Side-chain changes in a minibinder against serine acetyltransferase

Target sequence: MNRLRETIQTIKDHDPAARSTLEVVLTYPGLHAILIYDIAHFFYKRKWYTFSRVLSHLGRFLTGIEIHPGARIGRRLFIDHGMGIVIGETAEVGDDVMIYHGVTLGGTGKDTGKRHPTIGNNVLLSAHVQVLGPIKIGDNAKIGASAVVVSEIPPDVTAVGIPAKIVRYHNHKLKD

Starting binder, 70 residues: DDEEEERVIMAFLFFFAAVLFLLTFAYREEAKEGEDDEDGEEAKEDFKDLFSDFKEIYDLLLKALKKNAQ

Predicted structure:
């Protein structure tokens, strides 16, 4: 399945102003960032570290979205607006994730290996969410705008605040 | 207008063409060196997948340019 076509369709599904595939290709910075990341990541895996970082910086310059070429990004990532997003080298992002502008998937700086977050599938990271350290956000979690996440988040919850705390369990009614 | 849209489409065509050229060059270097290696085979599949993805968008842009030129 064409990764870029899936991403384009996801954009059209989420944005009623996205009128056509051509319009999305020409105008959507979230797609442009993923296009450049795909190239940069390919060369990163071949250990072309400097070249891949140059590509990543060009992507940042063009879109306002910084994705380290070492990050592992799943399929159908939806980025809305995008300016100010930073995704670190050891970050992992699952499938069907939504990320709004100003989100950070950042490291603590203490570790040399896995030091950035792991985001599960179908997670919503609202505007200006800061996820810091090698913590996991479970599948289907929703993180409220401007939250600072410094601890693990289980699947199927909504968390908000600084520091982020769980305020809702999504599947609560199903298990009574 | 149509002329501005055509120029924007041509700029994107140039970018995609440059990417496809880069990928072709990288594929030829991989075929030259890594035909026996399991990592080399995985890299070749990654090249083909990425090339196919970008080629599809390139063809879409080319079609859009031809429609505007009519």
């Amino acid at each position: 399945m064409n990764r870029l076509r899936e991403t384009i369709q996801t954009i059209k599904d989420h944005d009623p102003a996205a009128r056509s595939t051509l319009e999305v290709v020409l105008t959507y910075p979230g797609l442009h960032a993923i296009l450049i990341y795909d190239i940069a990541h390919f060369f990163y895996k071949r250990k072309w570290y400097t070249f891949s970082r140059v590509l990543s910086h060009l992507g940042r310059f063009l879109t306002g979205i910084e994705i380290h070429p070492g990050a592992r990004i799943g399929r159908r990532l939806f980025i809305d607006h995008g300016m100010g997003i930073v995704i670190g080298e050891t970050a992992e992002v699952g499938d069907d994730v939504m990320i709004y502008h100003g989100v950070t998937l950042g490291g603590t700086g203490k570790d040399t290996g896995k030091r950035h977050p792991t985001i599960g599938n179908n997670v919503l990271l609202s505007a200006h969410v800061q996820v810091l350290g090698p913590i996991k956000i479970g599948d289907n979690a929703k993180i409220g705008a401007s939250a600072v996440v410094v601890s693990e988040i289980p699947p199927d919850v909504t968390a908000v605040g600084i520091p982020a705390k769980i305020v809702r369990y999504h599947n609560h009614k199903l298990k009574d | 207008d149509d002329e501005e849209e055509e120029r924007v489409i041509m700029a994107f065509l140039f970018f995609f063409a440059a990417v496809l050229f880069l990928l072709t060059f990288a594929y030829r270097e991989e075929a030259k060196e890594g035909e026996d290696d399991e990592d080399g085979e995985e890299a070749k599949e990654d090249f083909k997948d990425l090339f196919s993805d970008f080629k599809e968008i390139y063809d879409l842009l080319l079609k859009a340019l031809k429609k505007n030129a009519q």

The site on serine acetyltransferase is mostly helical. It includes the hydrophobic residues Leu4, Leu22, Val25, Leu26, Leu35, Ile39, Phe42, Phe43 and Phe51, along with polar and charged ones such as Asn2, Arg5, Lys45 and Arg46. The binder lays two helices across it. All structures and binding effects here are computed predictions, not experimental findings. Each candidate is built from and compared with the current lead, initially the starting binder.

The first candidate, E5K, leaves predicted binding about the same and is not kept. Binder position 5, in the first helix, only grazes target Leu22 as either glutamate or lysine, which may be why reversing its charge matters so little.

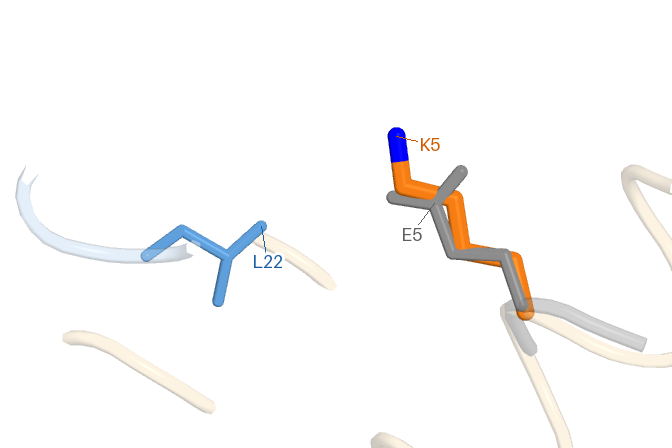
E5K beside target Leu22, with the old side chain in gray, the new one in orange and target residues in blue. The close-ups each come from a single predicted structure, whose polar contacts are dashed; only those that persist from model to model count as bonds in the text.

With L60F, the modelled interface improves, and this becomes the current lead. In the second helix, phenylalanine rests against target Thr21 and Leu22 just as leucine did, but its broader ring plausibly covers them more fully. Binder Ile9 also gains contact with target Leu22, and binder Leu61 with target Val25.

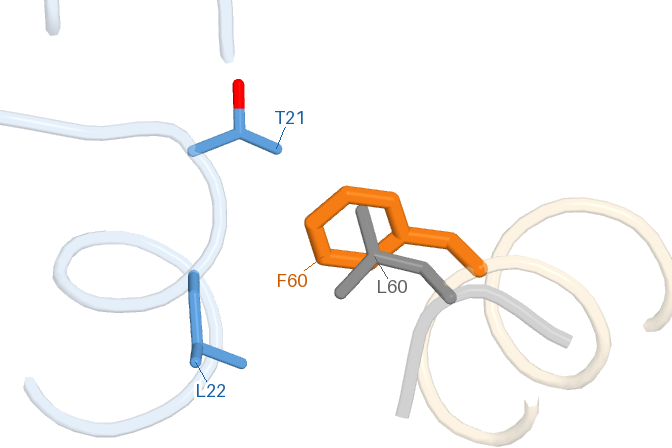
L60F with target Thr21 and Leu22.

E5L together with L22Y gives a far poorer predicted binder, so neither is kept. The binder's own Leu22, in the first helix, sits against target Phe43 and Phe51, whereas the tyrosine finds no stable partner. Position 5 merely trades a glancing contact with target Leu22 for one with Leu26. The lost hydrophobic packing is the likelier cause, though the changes are not separated.

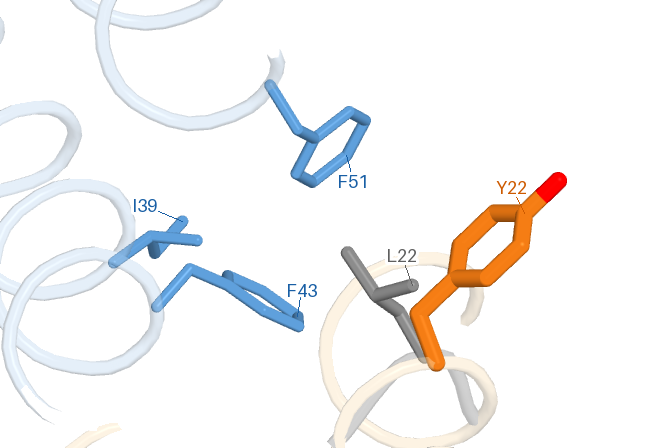
L22Y with target Ile39, Phe43 and Phe51.

The next candidate combines V8M, D39E and E56D, and the modelled interaction gets stronger. Binder Met8 lies against target Leu26, as valine did, and the longer Glu39 just reaches target Arg46. Binder Asp56 retains the hydrogen bond to target Asn2 and the salt bridge to Arg5, with less packing against Asn2. Binder Phe12 and Ile57 pick up contacts with target Val25 and Arg5, respectively. No single change can take the credit, and all three enter the current lead.

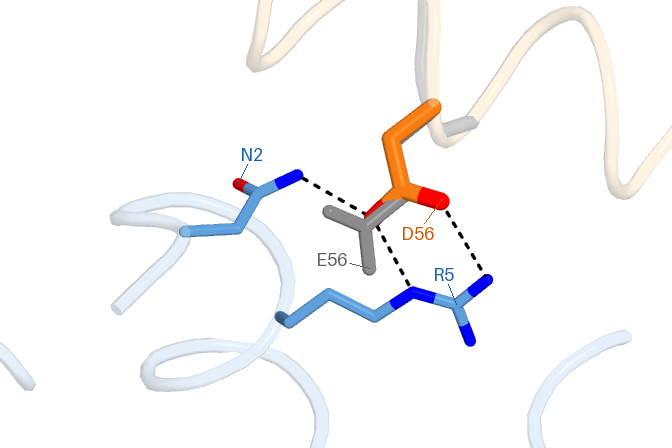
E56D with target Asn2 and Arg5.

E42K makes no appreciable difference to the modelled interface and is set aside. Binder Glu42 only brushes target Lys45 at this stage, and the lysine loses even that. Like charges would tend to stay apart, but there seems little to lose here.

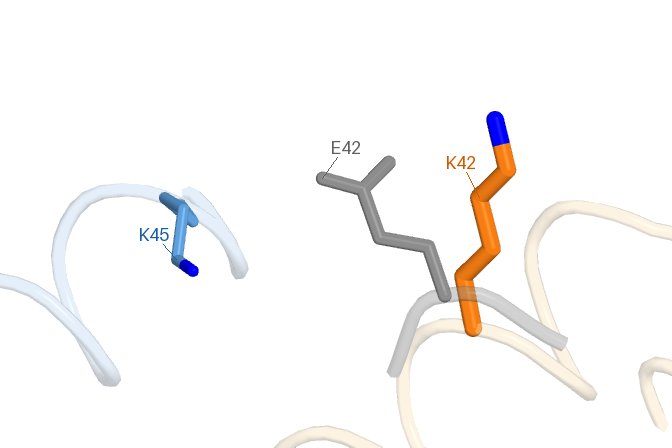
E42K near target Lys45.

Making I9V, F12M and D53N together also leaves predicted binding level, and the current lead stands. Binder Val9 still meets target Leu22 and adds Leu26, while Met12 takes over phenylalanine's contacts with target Val25, Leu26 and His32. Binder Asn53, like aspartate, lies against target Asn2 and Leu4 and keeps the backbone hydrogen bond with Asn2. Each replacement appears to do much the same job as the original.

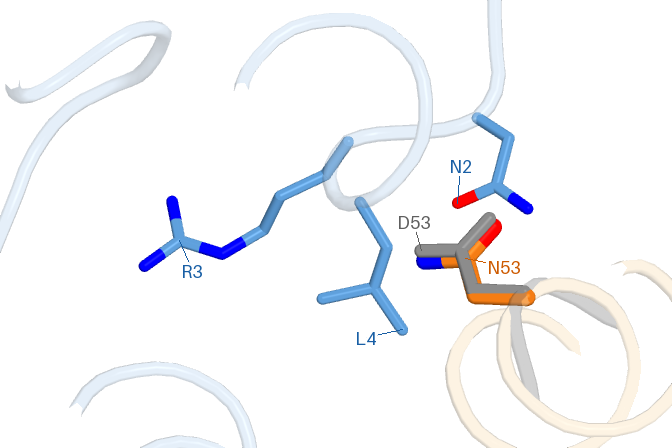
D53N with target Asn2, Arg3 and Leu4.

D53N paired with L62Q is neither a better nor a poorer predicted binder, and is not adopted. Binder position 62 has no lasting target contact as leucine or glutamine. Asn53 again preserves the aspartate's contacts, and binder Asp56 again settles against target Arg5. This suggests that a negative charge at position 53 is dispensable.

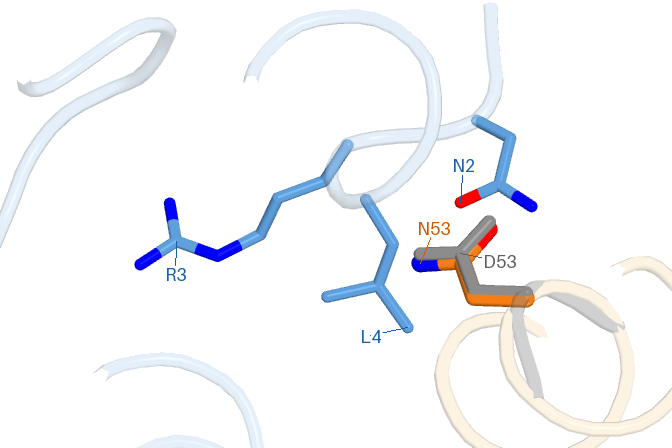
D53N, from the candidate with L62Q, beside target Asn2, Arg3 and Leu4.

Under F15Y, L22E and L23M, the modelled interface deteriorates sharply, and all three are dropped. Binder Tyr15 exchanges a faint contact with target Ile39 for a hydrogen bond to the backbone of Leu35. However, binder Glu22 loses target Phe51 and hardly reaches Phe43, while Met23 gives up leucine's contact with target Phe42 and only skims Ile39. The second helix shifts its contacts too, with binder Ile57 leaving target Val25. A carboxylate is a poor match for aromatic rings, and the new hydrogen bond apparently cannot offset the combined losses.

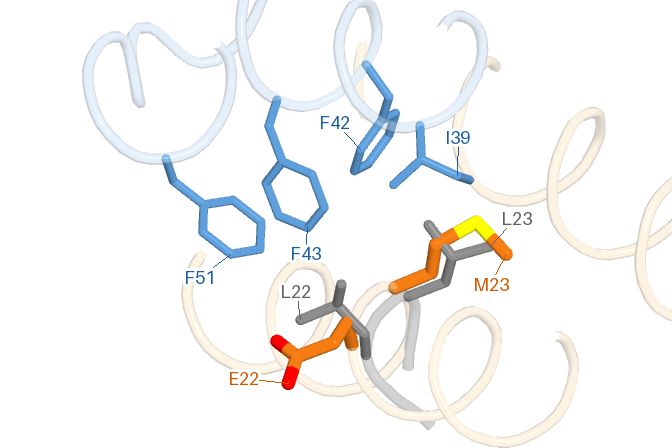
L22E and L23M with target Ile39, Phe42, Phe43 and Phe51.

L22W alone makes the modelled interaction weaker and is discarded. Where binder Leu22 nestles against target Phe43 and Phe51, tryptophan manages only a light touch on Phe43. Since tryptophan is also hydrophobic, this isolated change suggests that size and shape matter here as well.

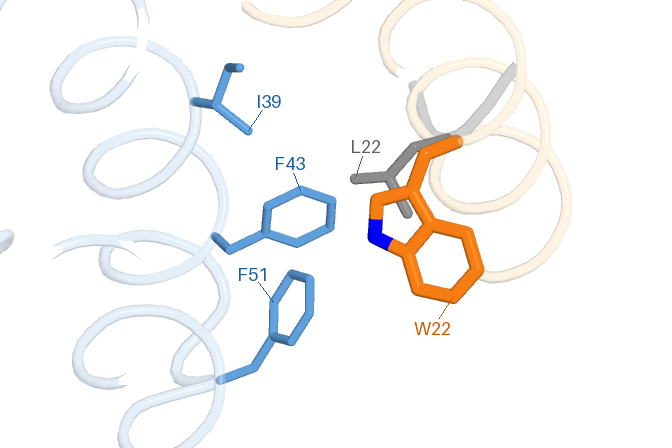
L22W with target Ile39, Phe43 and Phe51.

Predicted binding holds steady with E5V, which is not carried forward. The valine loses glutamate's marginal contact with target Leu22. Farther away, target Arg46 gains a backbone hydrogen bond with binder Ala43 and a contact with binder Asp46, without any evident benefit.

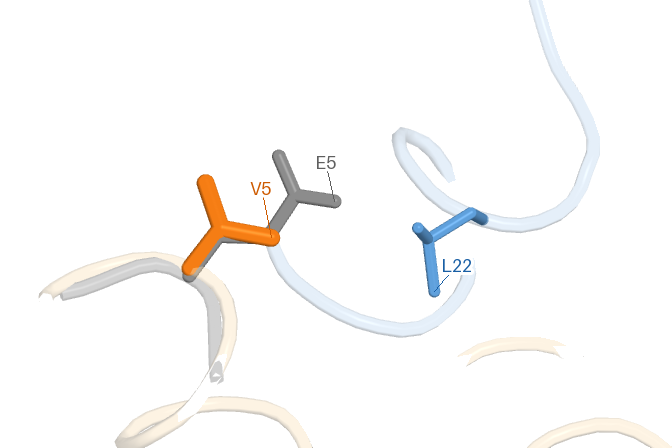
E5V near target Leu22.

A43L with E45R yields a better predicted binder and becomes the current lead. In the second helix, binder Ala43 touches target Arg46, and the longer leucine reaches both Arg46 and Phe42. Binder position 45 stays off the target before and after, while binder Glu30 gains a hydrogen bond to target Trp48. Extra hydrophobic coverage from the leucine is an appealing explanation, but an indirect effect of the arginine cannot be excluded.

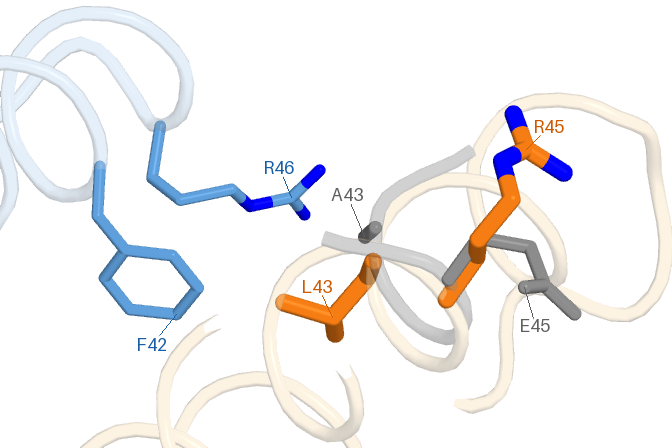
A43L and E45R with target Phe42 and Arg46.

E6I plus E35G leaves the modelled interaction essentially unchanged, so the current lead stays. Binder position 6 does not engage the target in either form. Glycine at binder position 35, in the loop, removes a salt bridge to target Arg46. That bridge may be worth little because it is exposed to solvent and binder Glu30 also pairs with the arginine.

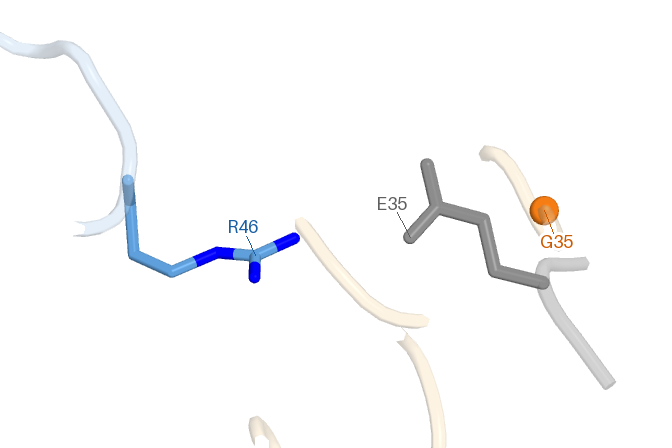
E35G near target Arg46.

The modelled interaction gets much weaker with M8Q, L22E and D46Q, and none is retained. Binder Gln8 keeps methionine's contact with target Leu26, but Glu22 again loses target Phe51 and scarcely meets Phe43. Binder Gln46 stays against target Phe42 but, being neutral, loses aspartate's salt bridge to Lys45. Binder Glu42 also loses its bridge to that lysine, and Glu30 its packing against target Arg46. Hydrophobic and charge contacts disappear together, so their shares of the damage are unknown.

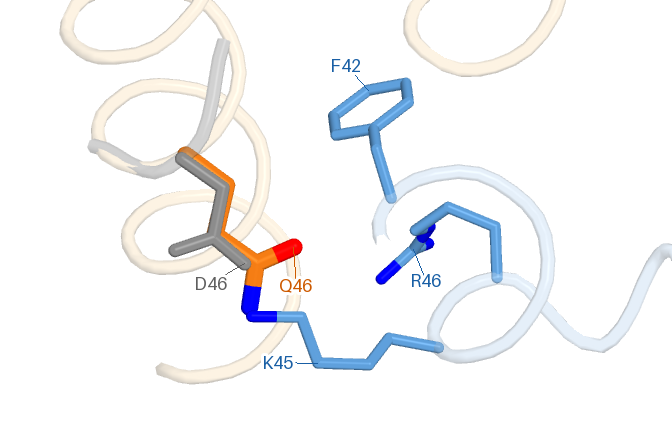
D46Q with target Phe42, Lys45 and Arg46.

L22Y with E30D is a much poorer predicted binder and is likewise dropped. This time binder Tyr22 does lie against target Phe43 and Phe51. The shorter Asp30 keeps the salt bridge to target Arg46 but loses the hydrogen bond to Trp48. Elsewhere, binder Leu43 comes away from target Phe42 and Arg46, and binder Ile57 from target Arg5. Perhaps the tyrosine fits only by displacing other parts of the binder, although Asp30 could contribute.

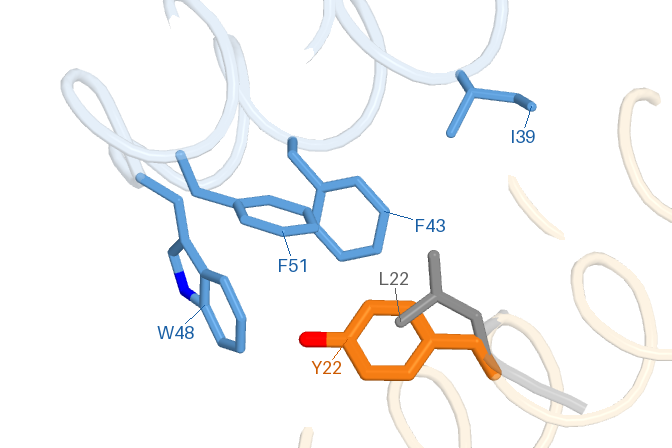
L22Y with target Ile39, Phe43, Trp48 and Phe51.

With F16Y, the modelled interface deteriorates, so phenylalanine stays. Binder Phe16, in the first helix, sits firmly against target Leu35, whereas tyrosine makes only slight contact with Leu35 and Val25. Binder Phe15 moves onto target Leu35, and binder Phe12 loses target Val25. The added hydroxyl probably suits these nonpolar surroundings badly and disturbs the neighboring rings.

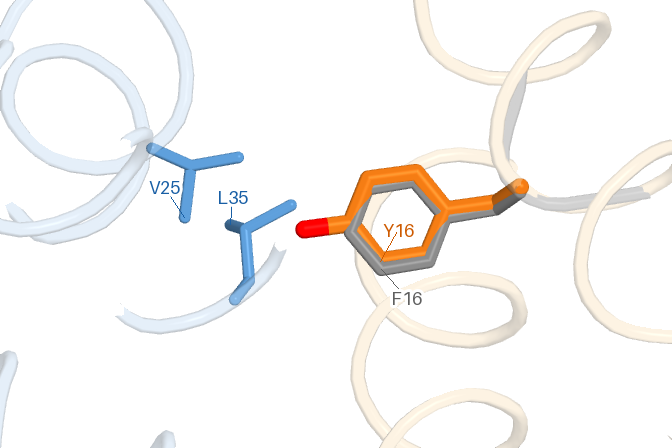
F16Y with target Val25 and Leu35.

F12A comes out about even in predicted binding and is not taken up. Binder Phe12 spans target Val25, Leu26 and His32, while alanine retains just a trace of contact with Leu26. The contacts do not explain why so large a loss is tolerated.

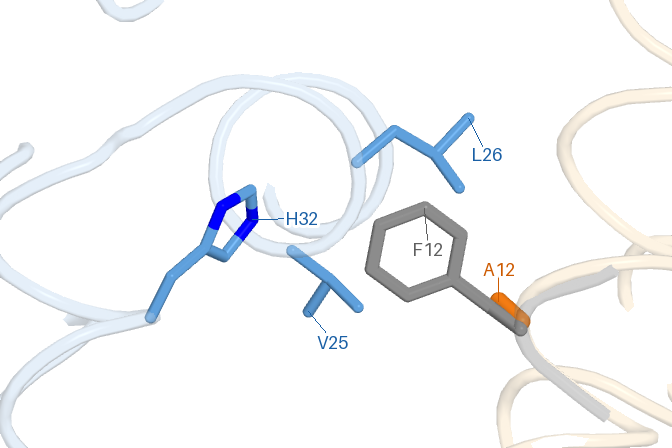
F12A with target Val25, Leu26 and His32.

The best design overall carries V8M, D39E, A43L, E45R, E56D and L60F. It is a far better predicted binder than the start, with a confidently modelled interface.

Final binder: DDEEEERMIMAFLFFFAAVLFLLTFAYREEAKEGEDDEEGEELKRDFKDLFSDFKDIYDFLLKALKKNAQ

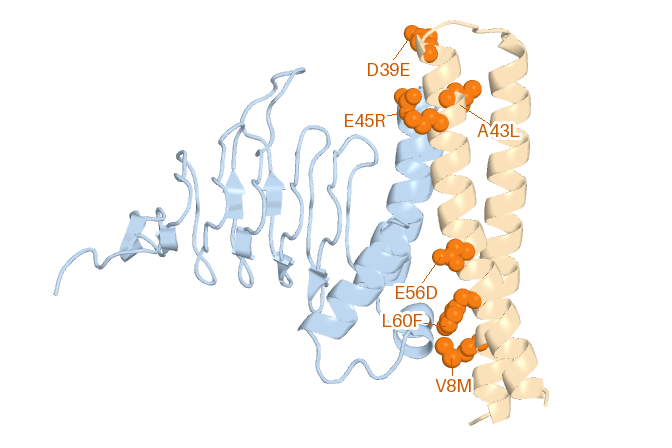
The final complex, with the target in pale blue, the binder in pale orange and side chains that differ from the start as orange spheres.

For this target, the predictions favor well-fitted hydrophobic side chains along both binder helices. Leucine is preferred at binder position 22, against target Phe43 and Phe51, and phenylalanine at 16, against target Leu35. Phenylalanine also does better than leucine at 60, over target Thr21 and Leu22. Leucine at 43, reaching target Phe42 and Arg46, and methionine at 8, on target Leu26, belong to favorable combinations, though neither is tested alone. Binder Val19, Leu50, Phe54 and Ile57 complete much of the hydrophobic face but are never varied.

Around that face, the favored design pairs acidic residues with the target's positive charges: binder Glu30 with Arg46, Asp46 with Lys45, and Asp56 with Arg5. Their individual worth is unresolved, and other charged contacts, from binder Glu35 and Asp53, appear expendable. Binder position 5 is tolerant, as is position 12 despite its contacts.

The predictions argue against a hydroxyl on the ring at binder position 16 and against bulky or charged residues at 22. Tryptophan there lowers predicted binding by itself, and every combination containing tyrosine or glutamate at that position lowers it greatly.